# Redesigning a minibinder for a phosphohydrolase

The target is a metal-dependent HD superfamily phosphohydrolase from Lewinellaceae.

Target sequence: MDFVMAQWKELSATYCSKAGTVRKCWSEIEKAYTSRRRHYHDLQHLHELLQQAAQQRSVLKDYDVLRFSIFYHDFIYSSLRKDNEIKSAQVAEKKLDKLGFPSLRAARCLRQIKATQGHQLSVSDRDPDLPYFLDFDLAILGADWDRYLLYTQKIRREYQIYPNWMYRKGRRKVLSHFLERPRLYFTPLYFEQYEFKARDNLKRELAQL

Starting binder sequence: SDDDESSADAIADEIVNVMFGDMTIEQSLELLRRMIKKLEKLIAEDDDDDDELKEMLKDIKKLYRKIKRAFQ

This is the structural model for those sequences.
Amino acid sequence: MDFVMAQWKELSATYCSKAGTVRKCWSEIEKAYTSRRRHYHDLQHLHELLQQAAQQRSVLKDYDVLRFSIFYHDFIYSSLRKDNEIKSAQVAEKKLDKLGFPSLRAARCLRQIKATQGHQLSVSDRDPDLPYFLDFDLAILGADWDRYLLYTQKIRREYQIYPNWMYRKGRRKVLSHFLERPRLYFTPLYFEQYEFKARDNLKRELAQL
Amino acid sequence: SDDDESSADAIADEIVNVMFGDMTIEQSLELLRRMIKKLEKLIAEDDDDDDELKEMLKDIKKLYRKIKRAFQ
Repeated sequence: MDFVMAQWKELSATYCSKAGTVRKCWSEIEKAYTSRRRHYHDLQHLHELLQQAAQQRSVLKDYDVLRFSIFYHDFIYSSLRKDNEIKSAQVAEKKLDKLGFPSLRAARCLRQIKATQGHQLSVSDRDPDLPYFLDFDLAILGADWDRYLLYTQKIRREYQIYPNWMYRKGRRKVLSHFLERPRLYFTPLYFEQYEFKARDNLKRELAQL
Repeated sequence: SDDDESSADAIADEIVNVMFGDMTIEQSLELLRRMIKKLEKLIAEDDDDDDELKEMLKDIKKLYRKIKRAFQ
């Protein structure tokens, strides 16, 4: 909480001198990420991504764009929607404009947010920070088993509208899709640190479904 | 038998696209309506009461109502 709010204040104050606007945008972010249906996609998720971004700050080309992407990428989140990332990017566009953030850098933020839909890089993607952002978002897959298991239970709760047989079948498809990819992580550091463990976790969960 | 399981699996595979398919809410509701009709036909034609098909039908009718209500 305090870390996430402090990151928002430091980041947004660079571009917007209107304290009321900064506080209002924060209030909206806090409300979105603390809603009662958010079990994984909450403020702790933002904390973990922001912490990873801070650790990799020296290699990021536009730290501020990436932090705005982190704050907004799950702003709209529902297990019933297929356009969460597109809608989240639309919110980011409006809020970055209100904060006075430069439009070319805002466009890059929107592309980063949209890319979280598939966690894949297109061959034409030239954003040097996007591989890091996607890796940050998937780092949980490479956690030790107890943390991975807790993550899966939180995701199940977010998808509780779906009956168990439907969720299990859908979850198997998601896990199989990840396992079919030649690699899960795009940066050398995250590949070395997480790739093997993430595949182990995915296989272990798949065996239990 | 294996052939009957194949029919239930095929219906389940289509229904799962509601969760992860690239479709609108309207398309999801239409898919569920089609699968409800398909399940009702299979249940009516099956002399051996298939509890799996009946449970699937119950579940997707409930899901259909919840989705429709959420987007009113």

All structures and outcomes here are computer predictions, with nothing measured in a laboratory.

## Asn17Ser and Leu63Met

Problem: What happens when the binder takes Asn17Ser in helix 1 and Leu63Met in helix 3?

Solution: The result is a predicted loss. Leu63 rests against the target's Ile161, Tyr162 and Met166, while methionine lets go of Ile161. Position 17 has little contact to lose, so branched leucine probably fits here better than flexible methionine. The starting design remains the running best.

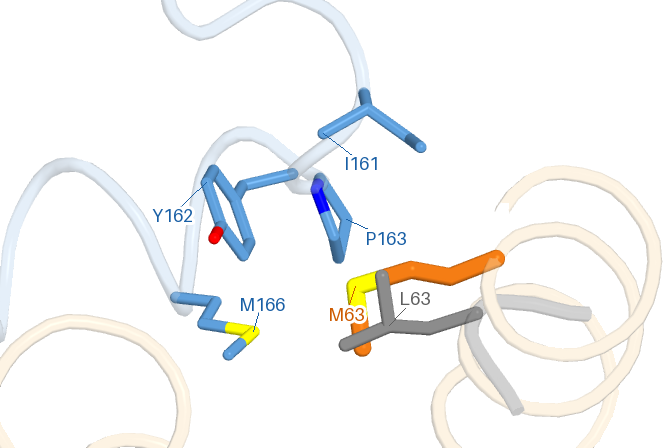
Leu63Met beside target Ile161, Tyr162 and Met166, with the old side chain gray, the new one orange and target residues blue. Dashes in these pictures mark polar contacts in a single prediction; the text counts only contacts that most of the models share.

## Val18Ala and Phe71Ser

Problem: How does the binder fare with the smaller side chains of Val18Ala and Phe71Ser?

Solution: It takes a predicted loss. Position 18 gives up its backbone hydrogen bond to target Lys82 and its packing on Met166. Near the end of helix 3, small, polar serine drops phenylalanine's contact with target Leu80. Either change could matter.

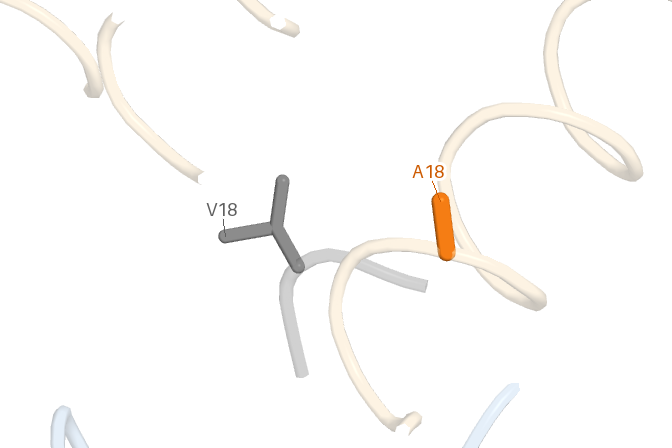
Val18Ala, with the old binder laid onto the new pose and no target residue near enough to draw.

## Phe20Arg and Leu63His

Problem: What follows from Phe20Arg and Leu63His?

Solution: A large predicted loss follows. Phe20 lies against target Gly170 and Val174, and Leu63 also covers hydrophobic surface. Burying charged or polar groups there is probably costly, but the variant cannot be placed reliably, so its contacts are unknown.

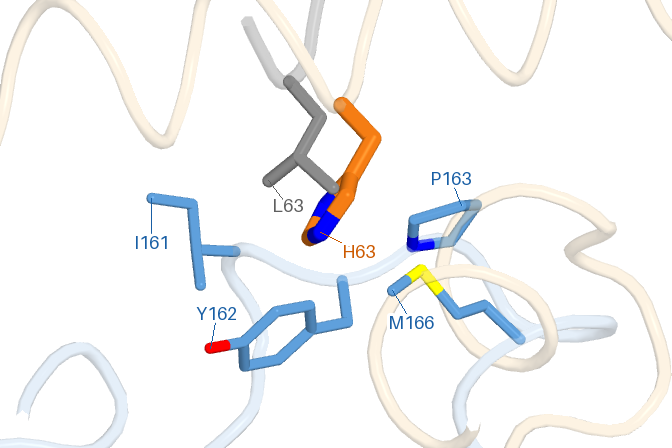
Leu63His, laid onto the earlier design's pose, near target Ile161, Tyr162 and Met166.

## Val18Ala and Phe71Tyr

Problem: What if Val18Ala comes with Phe71Tyr?

Solution: The prediction is about level, and neither change is kept. Ala18 retains the backbone bond to target Lys82 but leaves Met166. Tyr71 trades target Leu80 for Arg81 and Asp83, hydrogen bonding to Asp83 and the Lys82 backbone. These bonds may offset the reduced packing along helix 1.

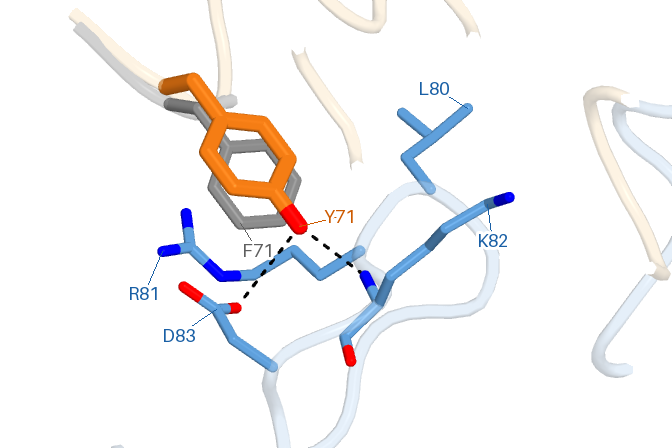
Phe71Tyr near target Leu80, Arg81, Lys82 and Asp83, with the old binder laid onto the new pose.

## Glu55Gln and Ala70Glu

Problem: What do Glu55Gln and Ala70Glu, both in helix 3, bring?

Solution: They bring a predicted gain, and both enter the running best. Ala70 only grazes target Leu80, whereas the longer glutamate packs against it and forms a salt bridge with the target's positively charged Arg37. Position 55 makes no lasting contact either way, so Glu70 is the likelier contributor, though its effect is not isolated.

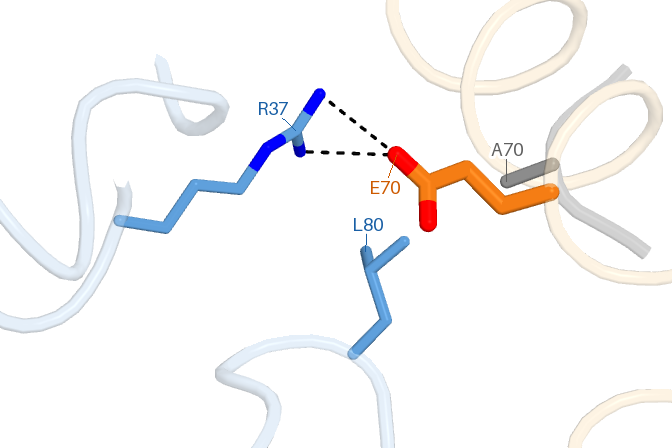
Ala70Glu with target Arg37 and Leu80.

## Asp9Glu and Leu63Met

Problem: How does this running best respond to Asp9Glu and Leu63Met?

Solution: It shows a predicted loss. The longer Glu9 in helix 1 reaches target Lys169 for a salt bridge, but Met63 again leaves target Ile161. The new charge pair apparently cannot make up for the altered packing.

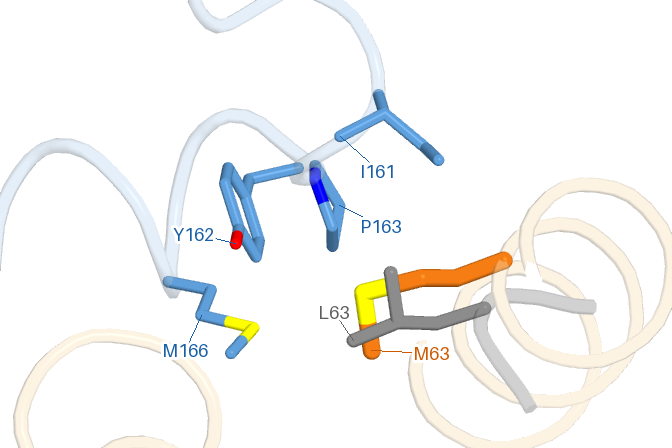
Leu63Met with target Ile161, Tyr162, Pro163 and Met166.

## Asp50Thr and Leu63Met

Problem: And if Leu63Met is paired with the loop change Asp50Thr?

Solution: Again there is a predicted loss. Neither residue at position 50 engages the target, while Met63 loses target Ile161 and binder Glu70 slips off target Leu80. The repetition with different partners points toward methionine as the cause.

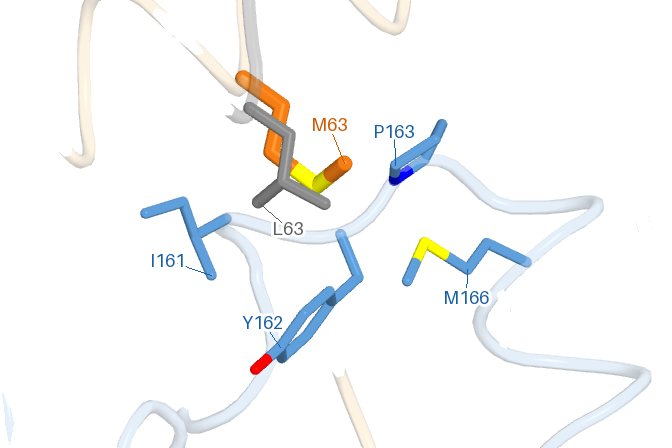
Leu63Met near target Ile161, Tyr162 and Met166.

## Met19Val and Phe20Leu

Problem: What comes of Met19Val and Phe20Leu in helix 1?

Solution: The predicted loss is large. Met19 reaches target Tyr159, Tyr162, Met166, Tyr167 and Gly170, of which valine keeps only Tyr162 and Met166. Leu20 holds target Gly170 and adds Lys173, but the smaller pair probably leaves this tyrosine-rich patch underfilled.

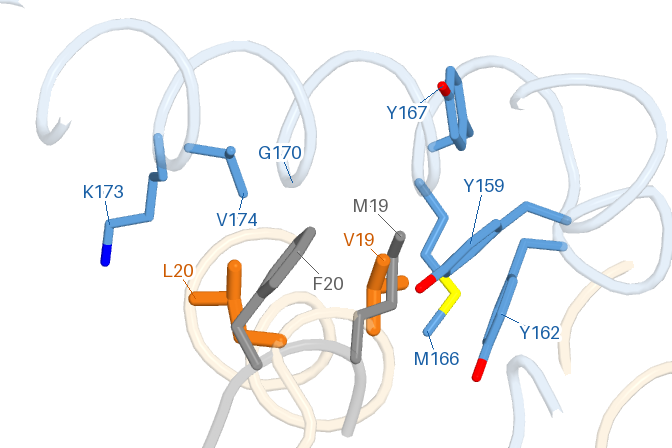
Met19Val and Phe20Leu near target Tyr159, Tyr162, Met166, Tyr167 and Gly170.

## Ala12Thr and Glu70Gly

Problem: Where do Ala12Thr and Glu70Gly lead?

Solution: They lead to a predicted loss. Thr12 in helix 1 keeps alanine's contacts with target Trp165 and Lys169 and adds a hydrogen bond to that lysine. Gly70 loses target Arg37 and Leu80. Glycine also tends to destabilize helices, which may contribute.

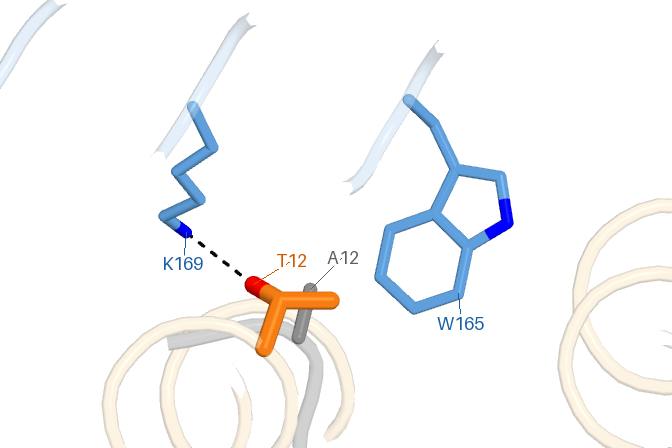
Ala12Thr beside target Trp165 and Lys169.

## Phe20Trp and Met23Ala

Problem: What is the effect of Phe20Trp with Met23Ala in the adjoining loop?

Solution: This is a predicted gain, and both changes join the running best. Where Phe20 meets only target Gly170, tryptophan also spans Tyr159, Tyr162, Met166 and Tyr167, the patch previously reached by binder Met19. Its broad ring plausibly suits these aromatic and hydrophobic neighbors. Position 23 only brushes target Lys82 before and after, though shrinking it could help the loop settle.

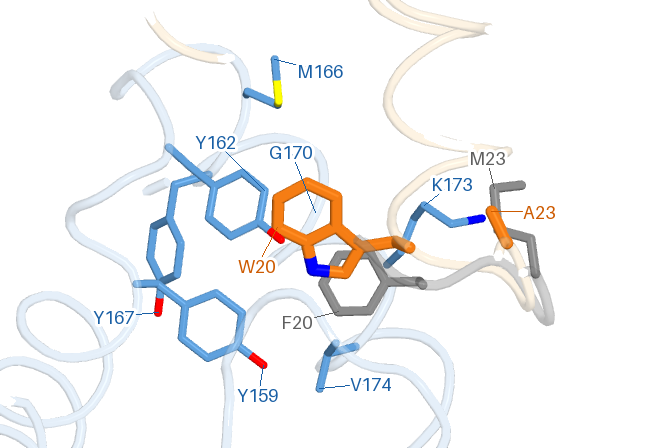
Phe20Trp and Met23Ala with target Tyr159, Tyr162, Met166, Tyr167 and Gly170.

## Val18Ala and Trp20Phe

Problem: What happens with Val18Ala and the reversal Trp20Phe?

Solution: The prediction hardly moves, and the running best stands. Phe20 loses target Tyr167 but covers the rest of the patch. Ala18 merely grazes target Lys82, to which binder Ala23 gains a backbone hydrogen bond. Tryptophan alone may therefore not explain the preceding gain.

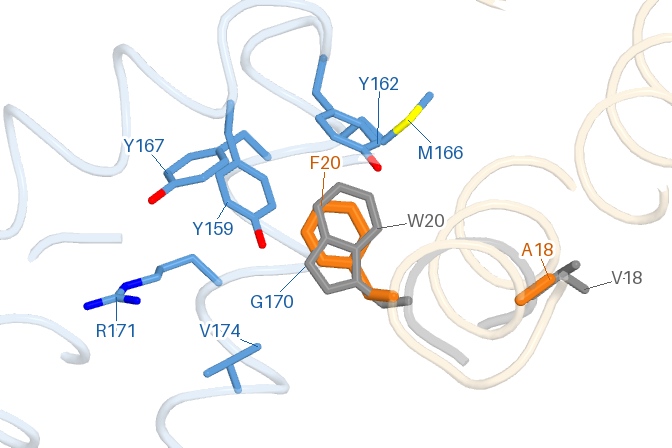
Trp20Phe and Val18Ala with target Tyr159, Tyr162, Met166 and Tyr167.

## Ala12Leu and Leu63Met

Problem: How do Ala12Leu and Leu63Met fare together?

Solution: They suffer a large predicted loss. Ala12 nestles against target Trp165 and Lys169, yet the bulkier leucine only skims Trp165, suggesting that it lacks room. Met63 once more loses target Ile161, so both changes may share the cost.

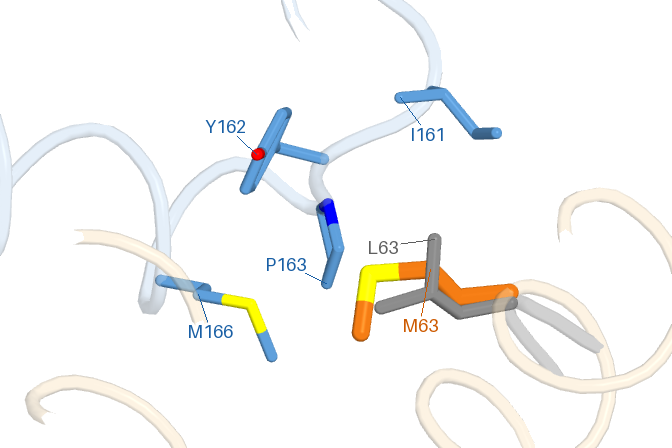
Leu63Met alongside target Ile161, Tyr162 and Met166.

## Val18Ala and Ser28Gln

Problem: What does Val18Ala do alongside Ser28Gln in helix 2?

Solution: The prediction is essentially unchanged, and neither is carried forward. Unlike serine, Gln28 hydrogen bonds to the backbone of target Leu80, while position 18 stays marginal. The bond may add little because it replaces bonds to water.

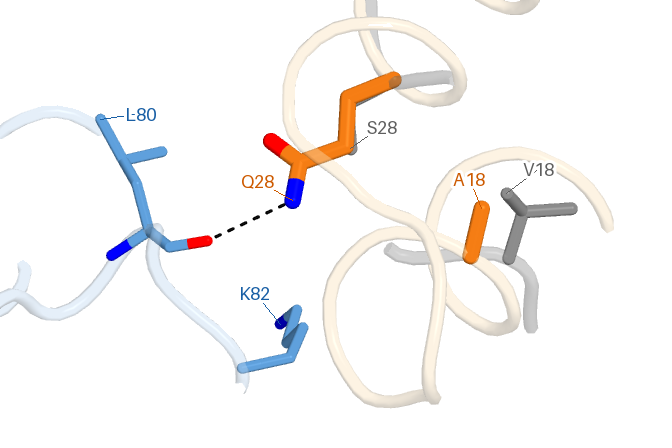
Ser28Gln and Val18Ala with target Leu80 and Lys82.

## Trp20Phe and Ile67Val

Problem: What if Trp20Phe is combined with Ile67Val in helix 3?

Solution: A predicted loss results. Phe20 now misses target Met166 as well as Tyr167. Val67 still touches target Leu80, but binder Ile25 no longer does. Since Trp20Phe is tolerated in another pairing, thinner packing around Leu80 is a plausible cause.

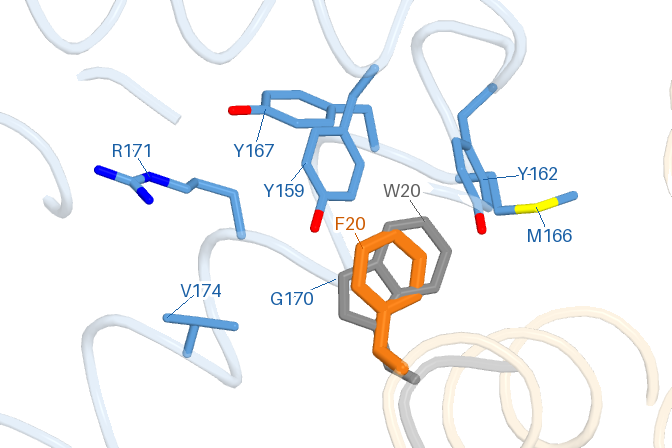
Trp20Phe near target Tyr159, Tyr162, Met166, Tyr167 and Gly170.

## Val16Thr and Trp20Val

Problem: How does helix 1 take Val16Thr and Trp20Val?

Solution: The design shows a large predicted loss. Val20 keeps only target Gly170, and the more polar Thr16 holds target Lys169 but loses Met166. Valine seems too short to reach the tyrosines that an aromatic ring can cover.

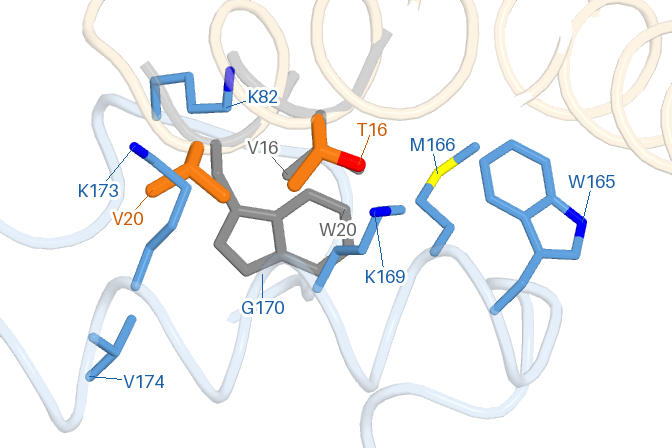
Trp20Val and Val16Thr with target Met166, Lys169 and Gly170.

## Met56Gly and Glu70Pro

Problem: What results from Met56Gly and Glu70Pro in helix 3?

Solution: Here too the predicted loss is large. Gly56 gives up methionine's packing against target Trp165, and Pro70 forfeits the salt bridge to target Arg37. Flexible glycine and proline, which lacks a backbone amide hydrogen, may also unsettle the helix.

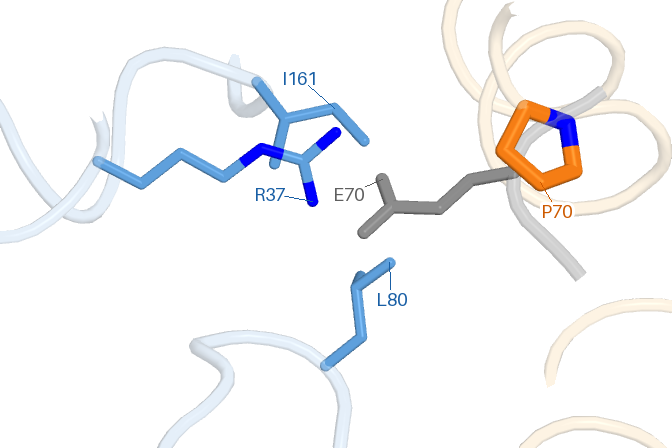
Glu70Pro near target Arg37, Leu80 and Ile161.

## Asp9Glu and Glu70Ala

Problem: Where do Asp9Glu and Glu70Ala leave the binder?

Solution: They leave it about level in the prediction, and neither is kept. Ala70 loses the salt bridge to target Arg37 while Glu9 gains one to target Lys169. Either the bridges compensate for each other or neither matters much.

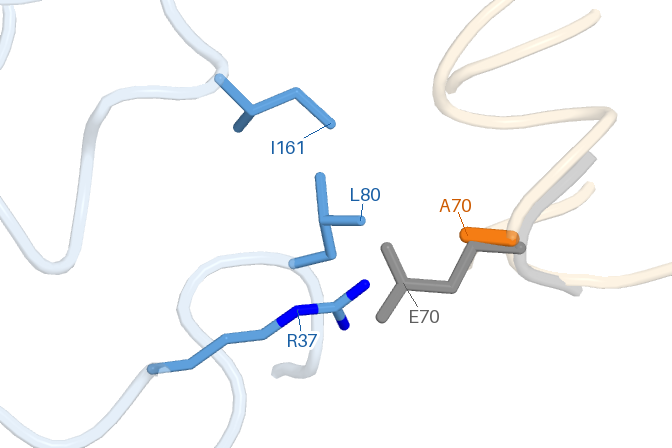
Glu70Ala near target Arg37, Leu80 and Ile161.

## What this target wants from a binder

The best design overall carries Phe20Trp, Met23Ala, Glu55Gln and Ala70Glu. It is a large predicted gain over the start, with a confidently modelled interface.

Final binder sequence: SDDDESSADAIADEIVNVMWGDATIEQSLELLRRMIKKLEKLIAEDDDDDDELKQMLKDIKKLYRKIKREFQ

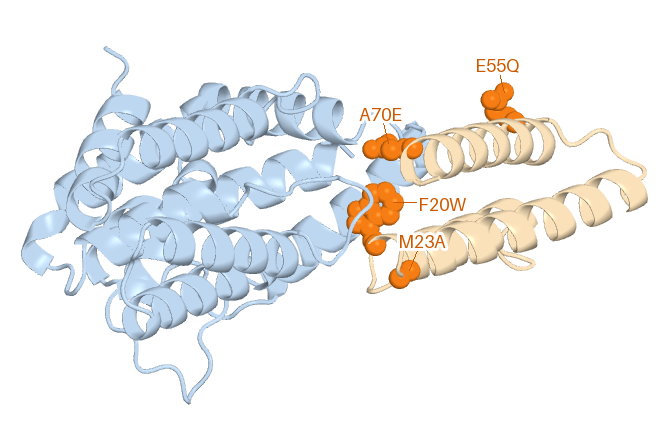
The final complex, with the target pale blue, the binder pale orange and side chains that differ from the start as orange spheres.

The predictions favor an aromatic ring at binder position 20, covering the target's Tyr159, Tyr162, Met166 and Gly170. Tryptophan also reaches Tyr167, though phenylalanine can do about as well in a binder carrying Ala18 and Ala23. They also favor leucine at 63 against target Ile161 and a small residue at 12.

In the best design, hydrophobic Met56 and Ile60 meet target Trp165, Ile15 and Val16 meet target Met166, and Ile25, Ile67 and Phe71 gather around target Leu80. The binder's Asp13, Asn17, Asp59 and Glu70 add polar links to the target's Lys169, Lys173, Trp165 and Arg37, respectively.

Because the changes come in pairs, individual effects remain inferences. Still, the predictions disfavor small or charged residues at 20, methionine or histidine at 63, bulk at 12, and glycine or proline in helix 3. They generally favor preserving hydrophobic packing over adding another hydrogen bond or salt bridge.